The target was a bacterial GP-PDE domain-containing protein.

Target sequence: MHVHVEIKGQSSQLSHQTADLIRKHGMVGEATITSFQIARLQETRANAPELTTGWLVADVTDAVIAQARSLGLSQICPRANRITSELVRRLRAAGFVVRAWGVASEDLMRQVVQSGADGMTVNFPDKLIAYLATSTASRG

Starting nanobody, numbered sequentially along the chain: QVQLVESGGGLVQAGGSLRLSCAASGSISDYELVGWYRQAPGKQRELVAAIDRFDDIDYADSVKGRFTLSRDNAKNTVYLQMNSLKPEDTAVYYCNVNGFSSYWGQGTQVTVSS

All structures and binding effects described here were model predictions, and experiments might show otherwise.

## Candidate 1: L33F and R53Y

The binder's Leu33, in CDR1, lay against target Gly102 and Ala104, while Arg53, in CDR2, formed a salt bridge with target Glu6 and touched Phe36. The L33F/R53Y variant was predicted to bind more strongly than the starting design and became the running best.

Phe33 additionally reached target Val103, and Tyr53 gave up the salt bridge to sit against Phe36 and Trp101. The added aromatic packing probably outweighed this loss and that of hydrogen bonds to target Asn81 and Asn123, although neither mutation could be credited alone.

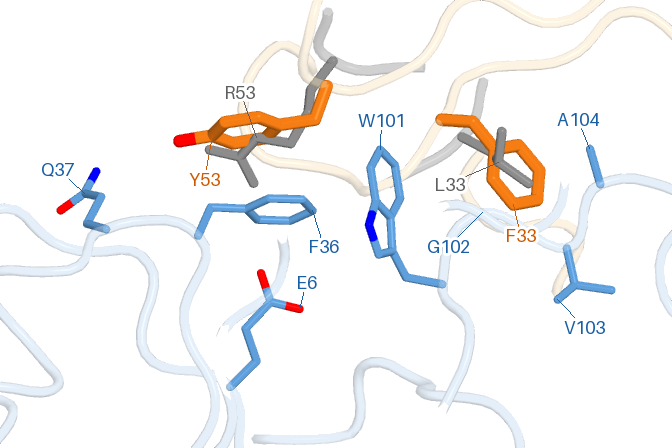
L33F and R53Y near Phe36, Trp101 and Val103, with old side chains gray, new ones orange and target residues blue. Each close-up shows one of several predicted models, with close polar atoms joined by dashes; the discussion ignores those that don't recur across predictions.

## Candidate 2: D30Q and Y53L

In CDR1, Asp30 contacted target Lys8 and made a backbone hydrogen bond to it; Tyr53 rested on target Phe36 and Trp101. With D30Q and Y53L, predicted affinity fell sharply.

No reliable binding mode emerged, leaving the cause uncertain. Glutamine removed a negative charge near the lysine, and leucine may have fitted the aromatic patch poorly.

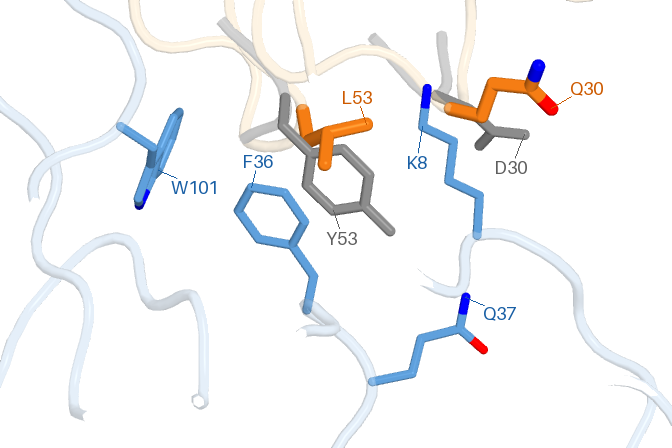
D30Q and Y53L with target Lys8, Phe36 and Trp101.

## Candidate 3: D52N and D56K

The CDR2 residues Asp52 and Asp56 both formed salt bridges with target Arg79, and Asp52 also touched Trp101. Under D52N and D56K, modelled binding suffered severely.

The complex could not be modelled with confidence. Neutralizing one carboxylate and reversing the other's charge probably turned attraction to the arginine into repulsion.

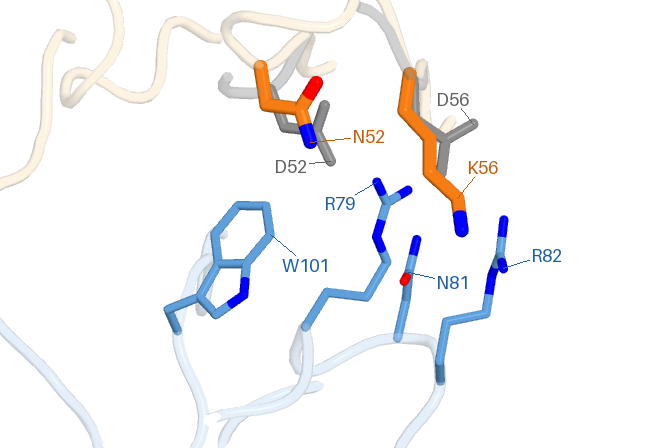
D52N and D56K with target Arg79, Arg82 and Trp101.

## Candidate 4: D58E and F100G

Asp58, in CDR2, only grazed target Leu108, and Phe100, in CDR3, lay against target Asn123. The computed effect of D58E and F100G was favorable, and both were carried forward.

Glu58 hydrogen-bonded to target Ser105 and packed against Leu108, plausibly because of its longer reach, whereas Gly100 merely brushed Glu6. Elsewhere, binder Tyr31, Tyr37 and Gln44 gained contacts with Lys8, Asn123 and Lys127, respectively, and Asp30 lost its hydrogen bond. The benefit may thus have come partly from a resettled interface.

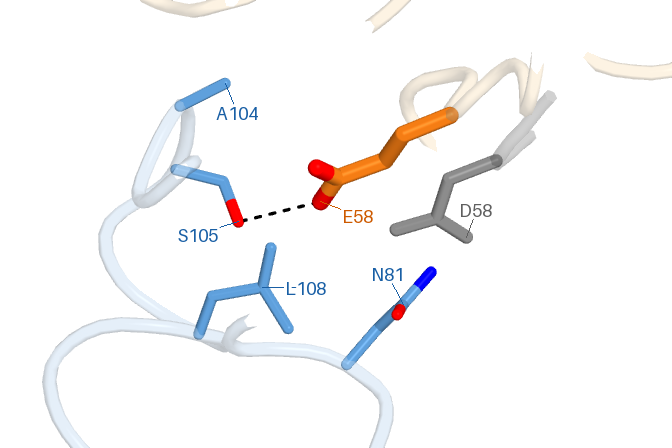
D58E with target Ser105 and Leu108.

## Candidate 5: Y53I and D56E

Tyr53 covered target Phe36 and Trp101, and Asp56 paired with target Arg79 and hydrogen-bonded to Asn81. The Y53I/D56E variant was expected to bind on par with the running best and was not retained.

Ile53 touched the same aromatic residues, while Glu56 kept the aspartate's interactions and added a salt bridge to target Arg82. Preserving nonpolar contact and negative charge apparently sufficed, though a gain at one position could have masked a loss at the other.

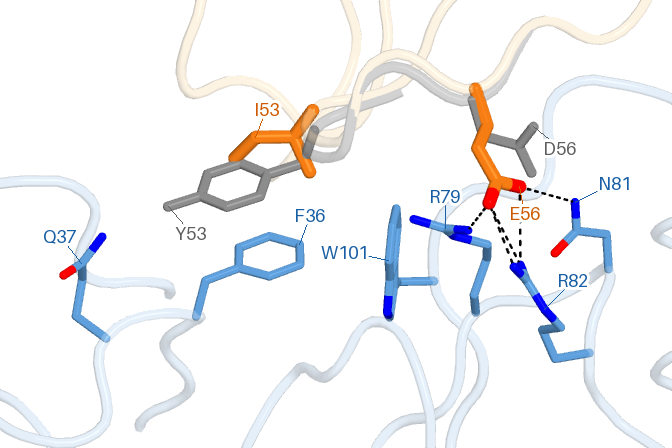
Y53I and D56E with target Phe36, Arg79, Arg82 and Trp101.

## Candidate 6: Y31L and Y53G

Tyr31, in CDR1, leaned on target Lys8, and Tyr53 on target Phe36 and Trp101. With Y31L and Y53G, computed affinity dropped steeply.

The binder had no dependable placement. Glycine left no side chain to cover the aromatic patch, and leucine lacked a ring to lie along the lysine; either change may have mattered.

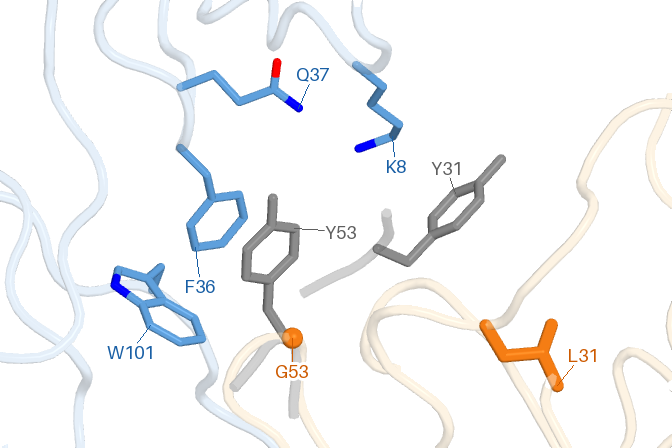
Y31L and Y53G with target Lys8, Phe36 and Trp101.

## Candidate 7: F33E and Y53I

The binder's Phe33 lay across target Gly102, Val103 and Ala104, and Tyr53 met Phe36 and Trp101. After F33E and Y53I, predicted binding deteriorated greatly.

No convincing complex formed. Since Ile53 had been tolerated alongside D56E, Glu33 was the likelier cause, presumably because it placed a charge on a largely nonpolar surface.

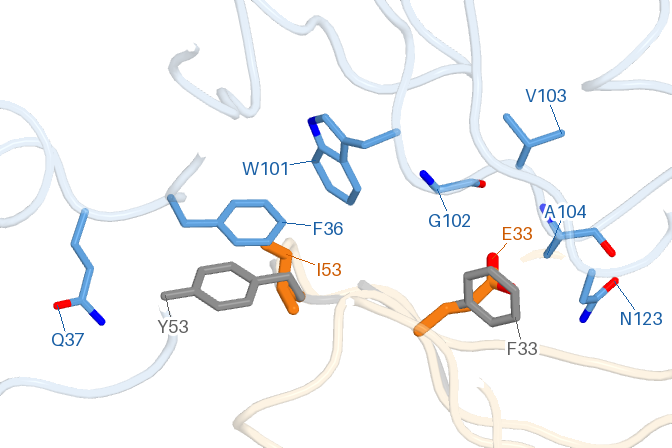
F33E and Y53I with target Phe36, Trp101, Val103 and Ala104.

## Candidate 8: E32Y and F54L

Glu32, in CDR1, sat near the like-charged target Glu6, touched Phe36 and Trp101, and hydrogen-bonded to the Gly102 backbone. Phe54, in CDR2, contacted target Phe36, Val57, Ala58, Arg79 and Trp101. The modelled effect of E32Y and F54L was strongly unfavorable.

The binding geometry was left unresolved. Any relief of charge repulsion may have been outweighed by disturbing the hydrogen bond or shrinking a well-surrounded ring.

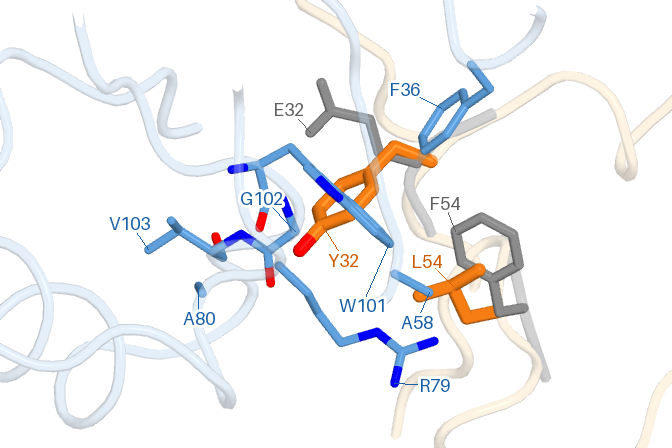
E32Y and F54L with target Phe36, Arg79, Trp101 and Gly102.

## Candidate 9: E32L and F33L

The neighboring binder residues Glu32 and Phe33 together spanned target Trp101 to Ala104, with Glu32 hydrogen-bonded to the Gly102 backbone. The E32L/F33L variant was predicted to bind far more weakly than the running best.

It adopted no trustworthy orientation. The starting design had accommodated Leu33, so suspicion fell mainly on Leu32, whose side chain could not form hydrogen bonds.

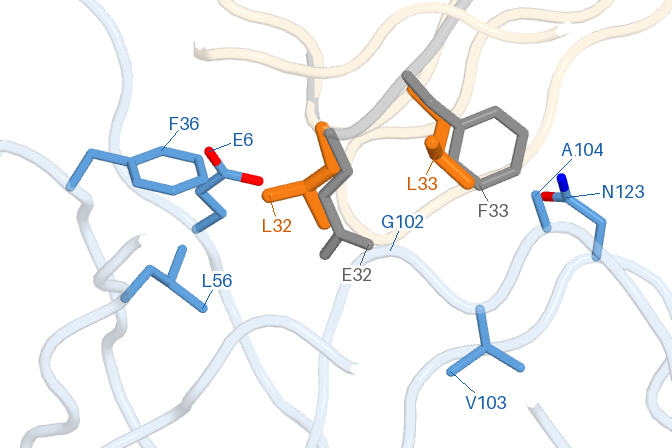
E32L and F33L with target Glu6, Gly102 and Ala104.

## Candidate 10: Y31K and Y53W

Binder Tyr31 adjoined target Lys8, while Tyr53 lay on Phe36 and Trp101. With Y31K and Y53W, expected affinity fell substantially.

The model could not settle on a complex. Lys31 may have repelled the target's lysine, or tryptophan may have been too bulky for the space tyrosine occupied.

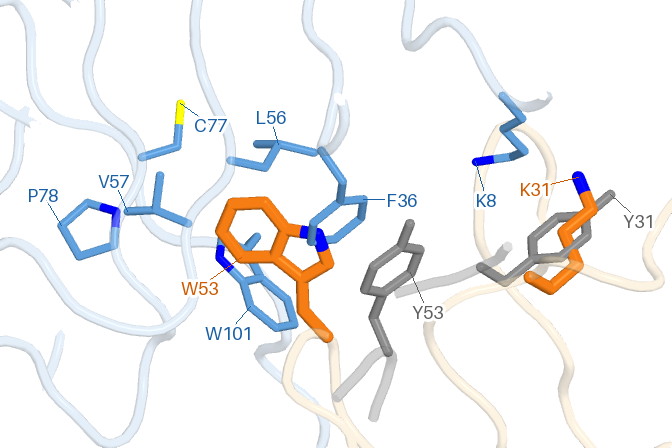
Y31K and Y53W with target Lys8, Phe36 and Trp101.

## Candidate 11: Y53R and D56T

Tyr53 contacted target Phe36 and Trp101, and Asp56 engaged target Arg79 and Asn81. Under Y53R and D56T, computed binding suffered heavily.

No credible arrangement was found. Arg53 had been compatible with the starting interface, which suggested that losing the Asp56 charge added considerably to the cost of reverting the tyrosine.

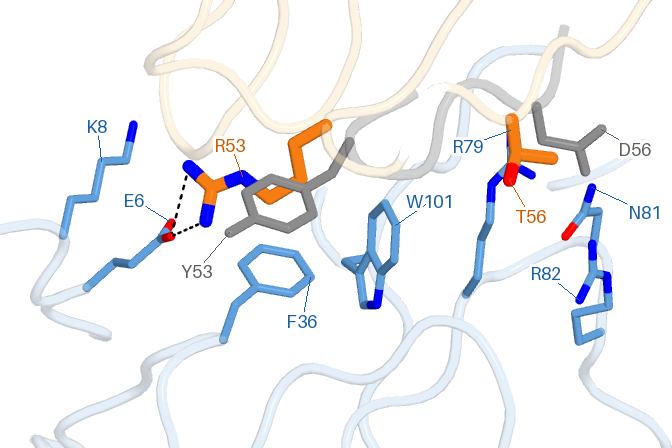
Y53R and D56T with target Phe36, Arg79 and Asn81.

## Candidate 12: D52F and Y53F

Asp52 formed a salt bridge with target Arg79 and, like Tyr53, touched target Trp101. The predicted effect of D52F and Y53F was highly unfavorable.

The binder's position became uncertain. Y53F removed only a hydroxyl, so replacing the small, charged Asp52 with a bulky ring was the more plausible explanation.

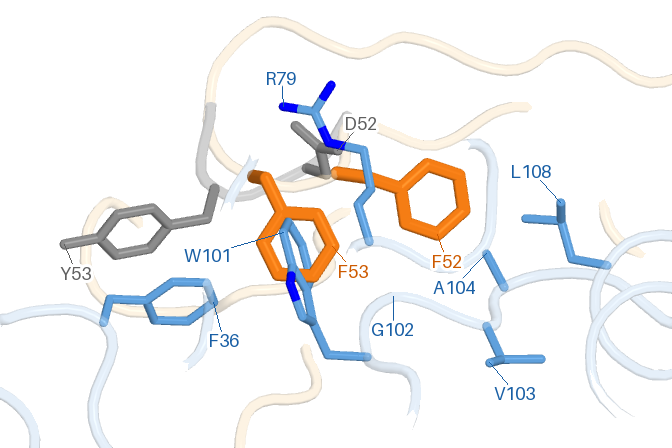
D52F and Y53F with target Phe36, Arg79 and Trp101.

## Candidate 13: N98F and S102N

The CDR3 residues Asn98 and Ser102 each made only glancing contact with target Asn123. The N98F/S102N variant was expected to bind more strongly than the running best, which it replaced.

Phe98 spread over target Thr121, Val122 and Asn123, while Asn102 remained marginal. Binder Asp30 regained its hydrogen bond to Lys8, although Asp61 approached the like-charged target Asp107. The ring probably helped by covering underused surface, but it was not tested alone.

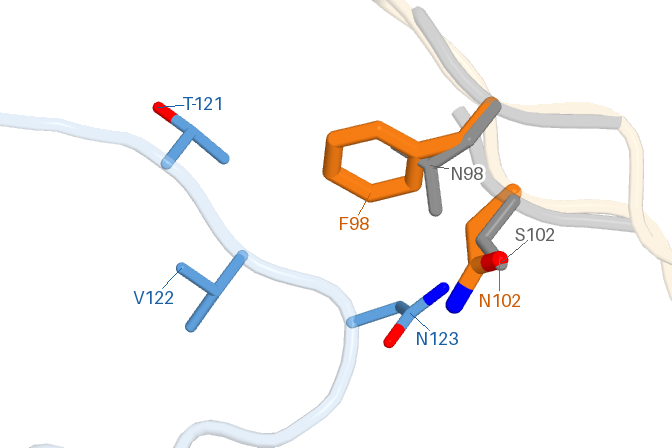
N98F and S102N with target Thr121, Val122 and Asn123.

## Candidate 14: Y31H and F54S

Tyr31 rested against target Lys8, and Phe54 nestled among target Phe36, Ala58, Arg79 and Trp101. With Y31H and F54S, modelled affinity declined sharply.

No well-defined complex resulted. A small, polar serine probably left the phenylalanine's site unfilled, although the histidine may also have contributed.

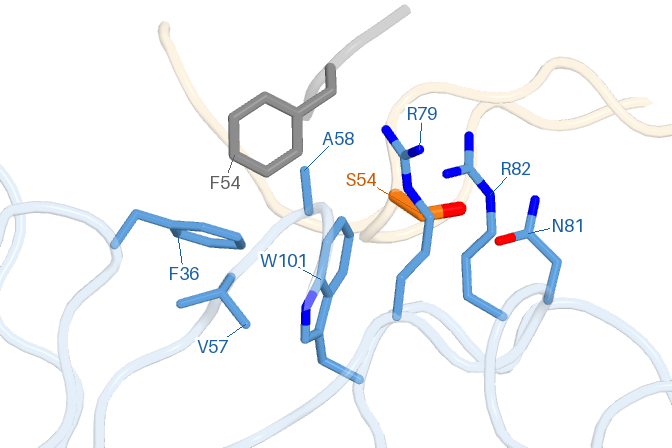
F54S with target Phe36, Ala58, Arg79 and Trp101.

## Candidate 15: Y53A and G99H

Tyr53 packed against target Phe36 and Trp101, and Gly99, in CDR3, made a backbone hydrogen bond to target Lys8. After Y53A and G99H, predicted binding worsened greatly.

The binder could not be placed reliably. Alanine was probably too short to cover the aromatic patch, and histidine may have crowded a backbone that approached the target closely.

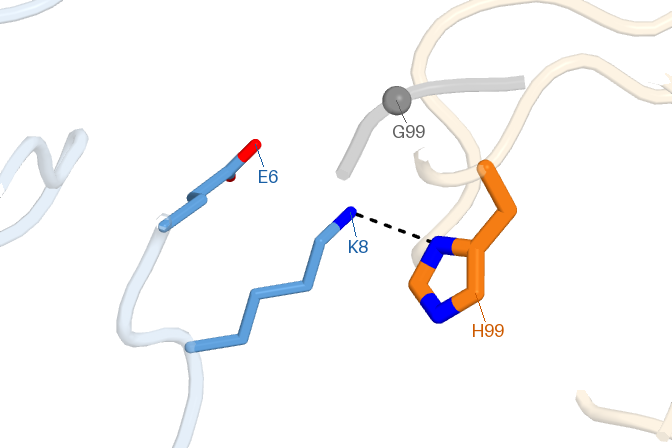
G99H with target Glu6 and Lys8.

## Candidate 16: D52S and Y53S

Asp52 paired with target Arg79, and Tyr53 lay over target Phe36 and Trp101. The computed effect of D52S and Y53S was severely unfavorable.

No binding mode was well supported. The serines presumably sacrificed charge pairing and nonpolar packing at once.

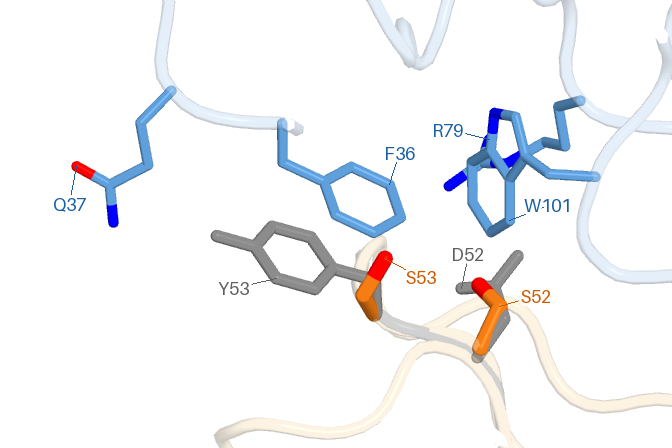
D52S and Y53S with target Phe36, Arg79 and Trp101.

## The final design and the target's preferences

Candidate 13 was the best overall, carrying L33F, R53Y, D58E, N98F, F100G and S102N. It was predicted to bind far better than the starting design, with a confidently modelled interface.

Final sequence: QVQLVESGGGLVQAGGSLRLSCAASGSISDYEFVGWYRQAPGKQRELVAAIDYFDDIEYADSVKGRFTLSRDNAKNTVYLQMNSLKPEDTAVYYCNVFGGSNYWGQGTQVTVSS

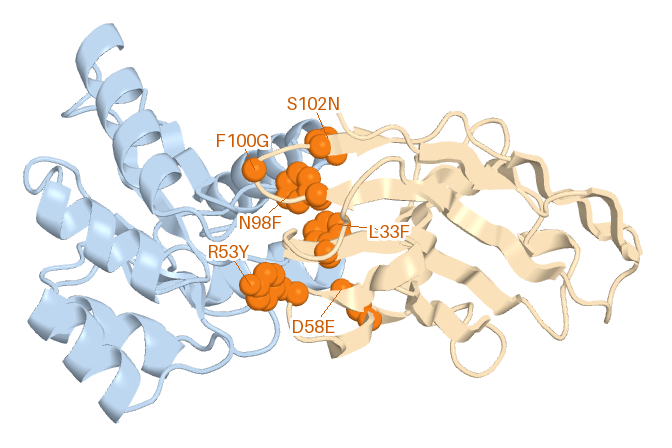
The whole final complex, with the target pale blue, the binder pale orange and side chains differing from the start as orange spheres.

The predictions favored a CDR2 that combined acidic and nonpolar side chains. Asp52 and an acid at position 56 complemented target Arg79 and Arg82, while Phe54 and Tyr53 covered Phe36 and Trp101. Isoleucine also served at position 53 when accompanied by Glu56. Nearby, Glu58 was long enough to reach target Ser105 and Leu108.

In the other loops, the predictions favored Phe33 over target Gly102 to Ala104, Phe98 over Thr121 to Asn123, and Glu32 at the Gly102 backbone despite its proximity to Glu6. Binder Asp30, Tyr31 and Gly99 met target Lys8. The framework residues Tyr37, Gln44, Arg45, Leu47 and Trp104 also touched the target, but were never varied.

Because mutations came in pairs, individual preferences remained inferences. With that reservation, the predictions argued against removing negative charge at binder positions 52 and 56, shrinking Phe54, placing very small residues at 53, introducing a charge at 33, or replacing Glu32 with a hydrophobic side chain.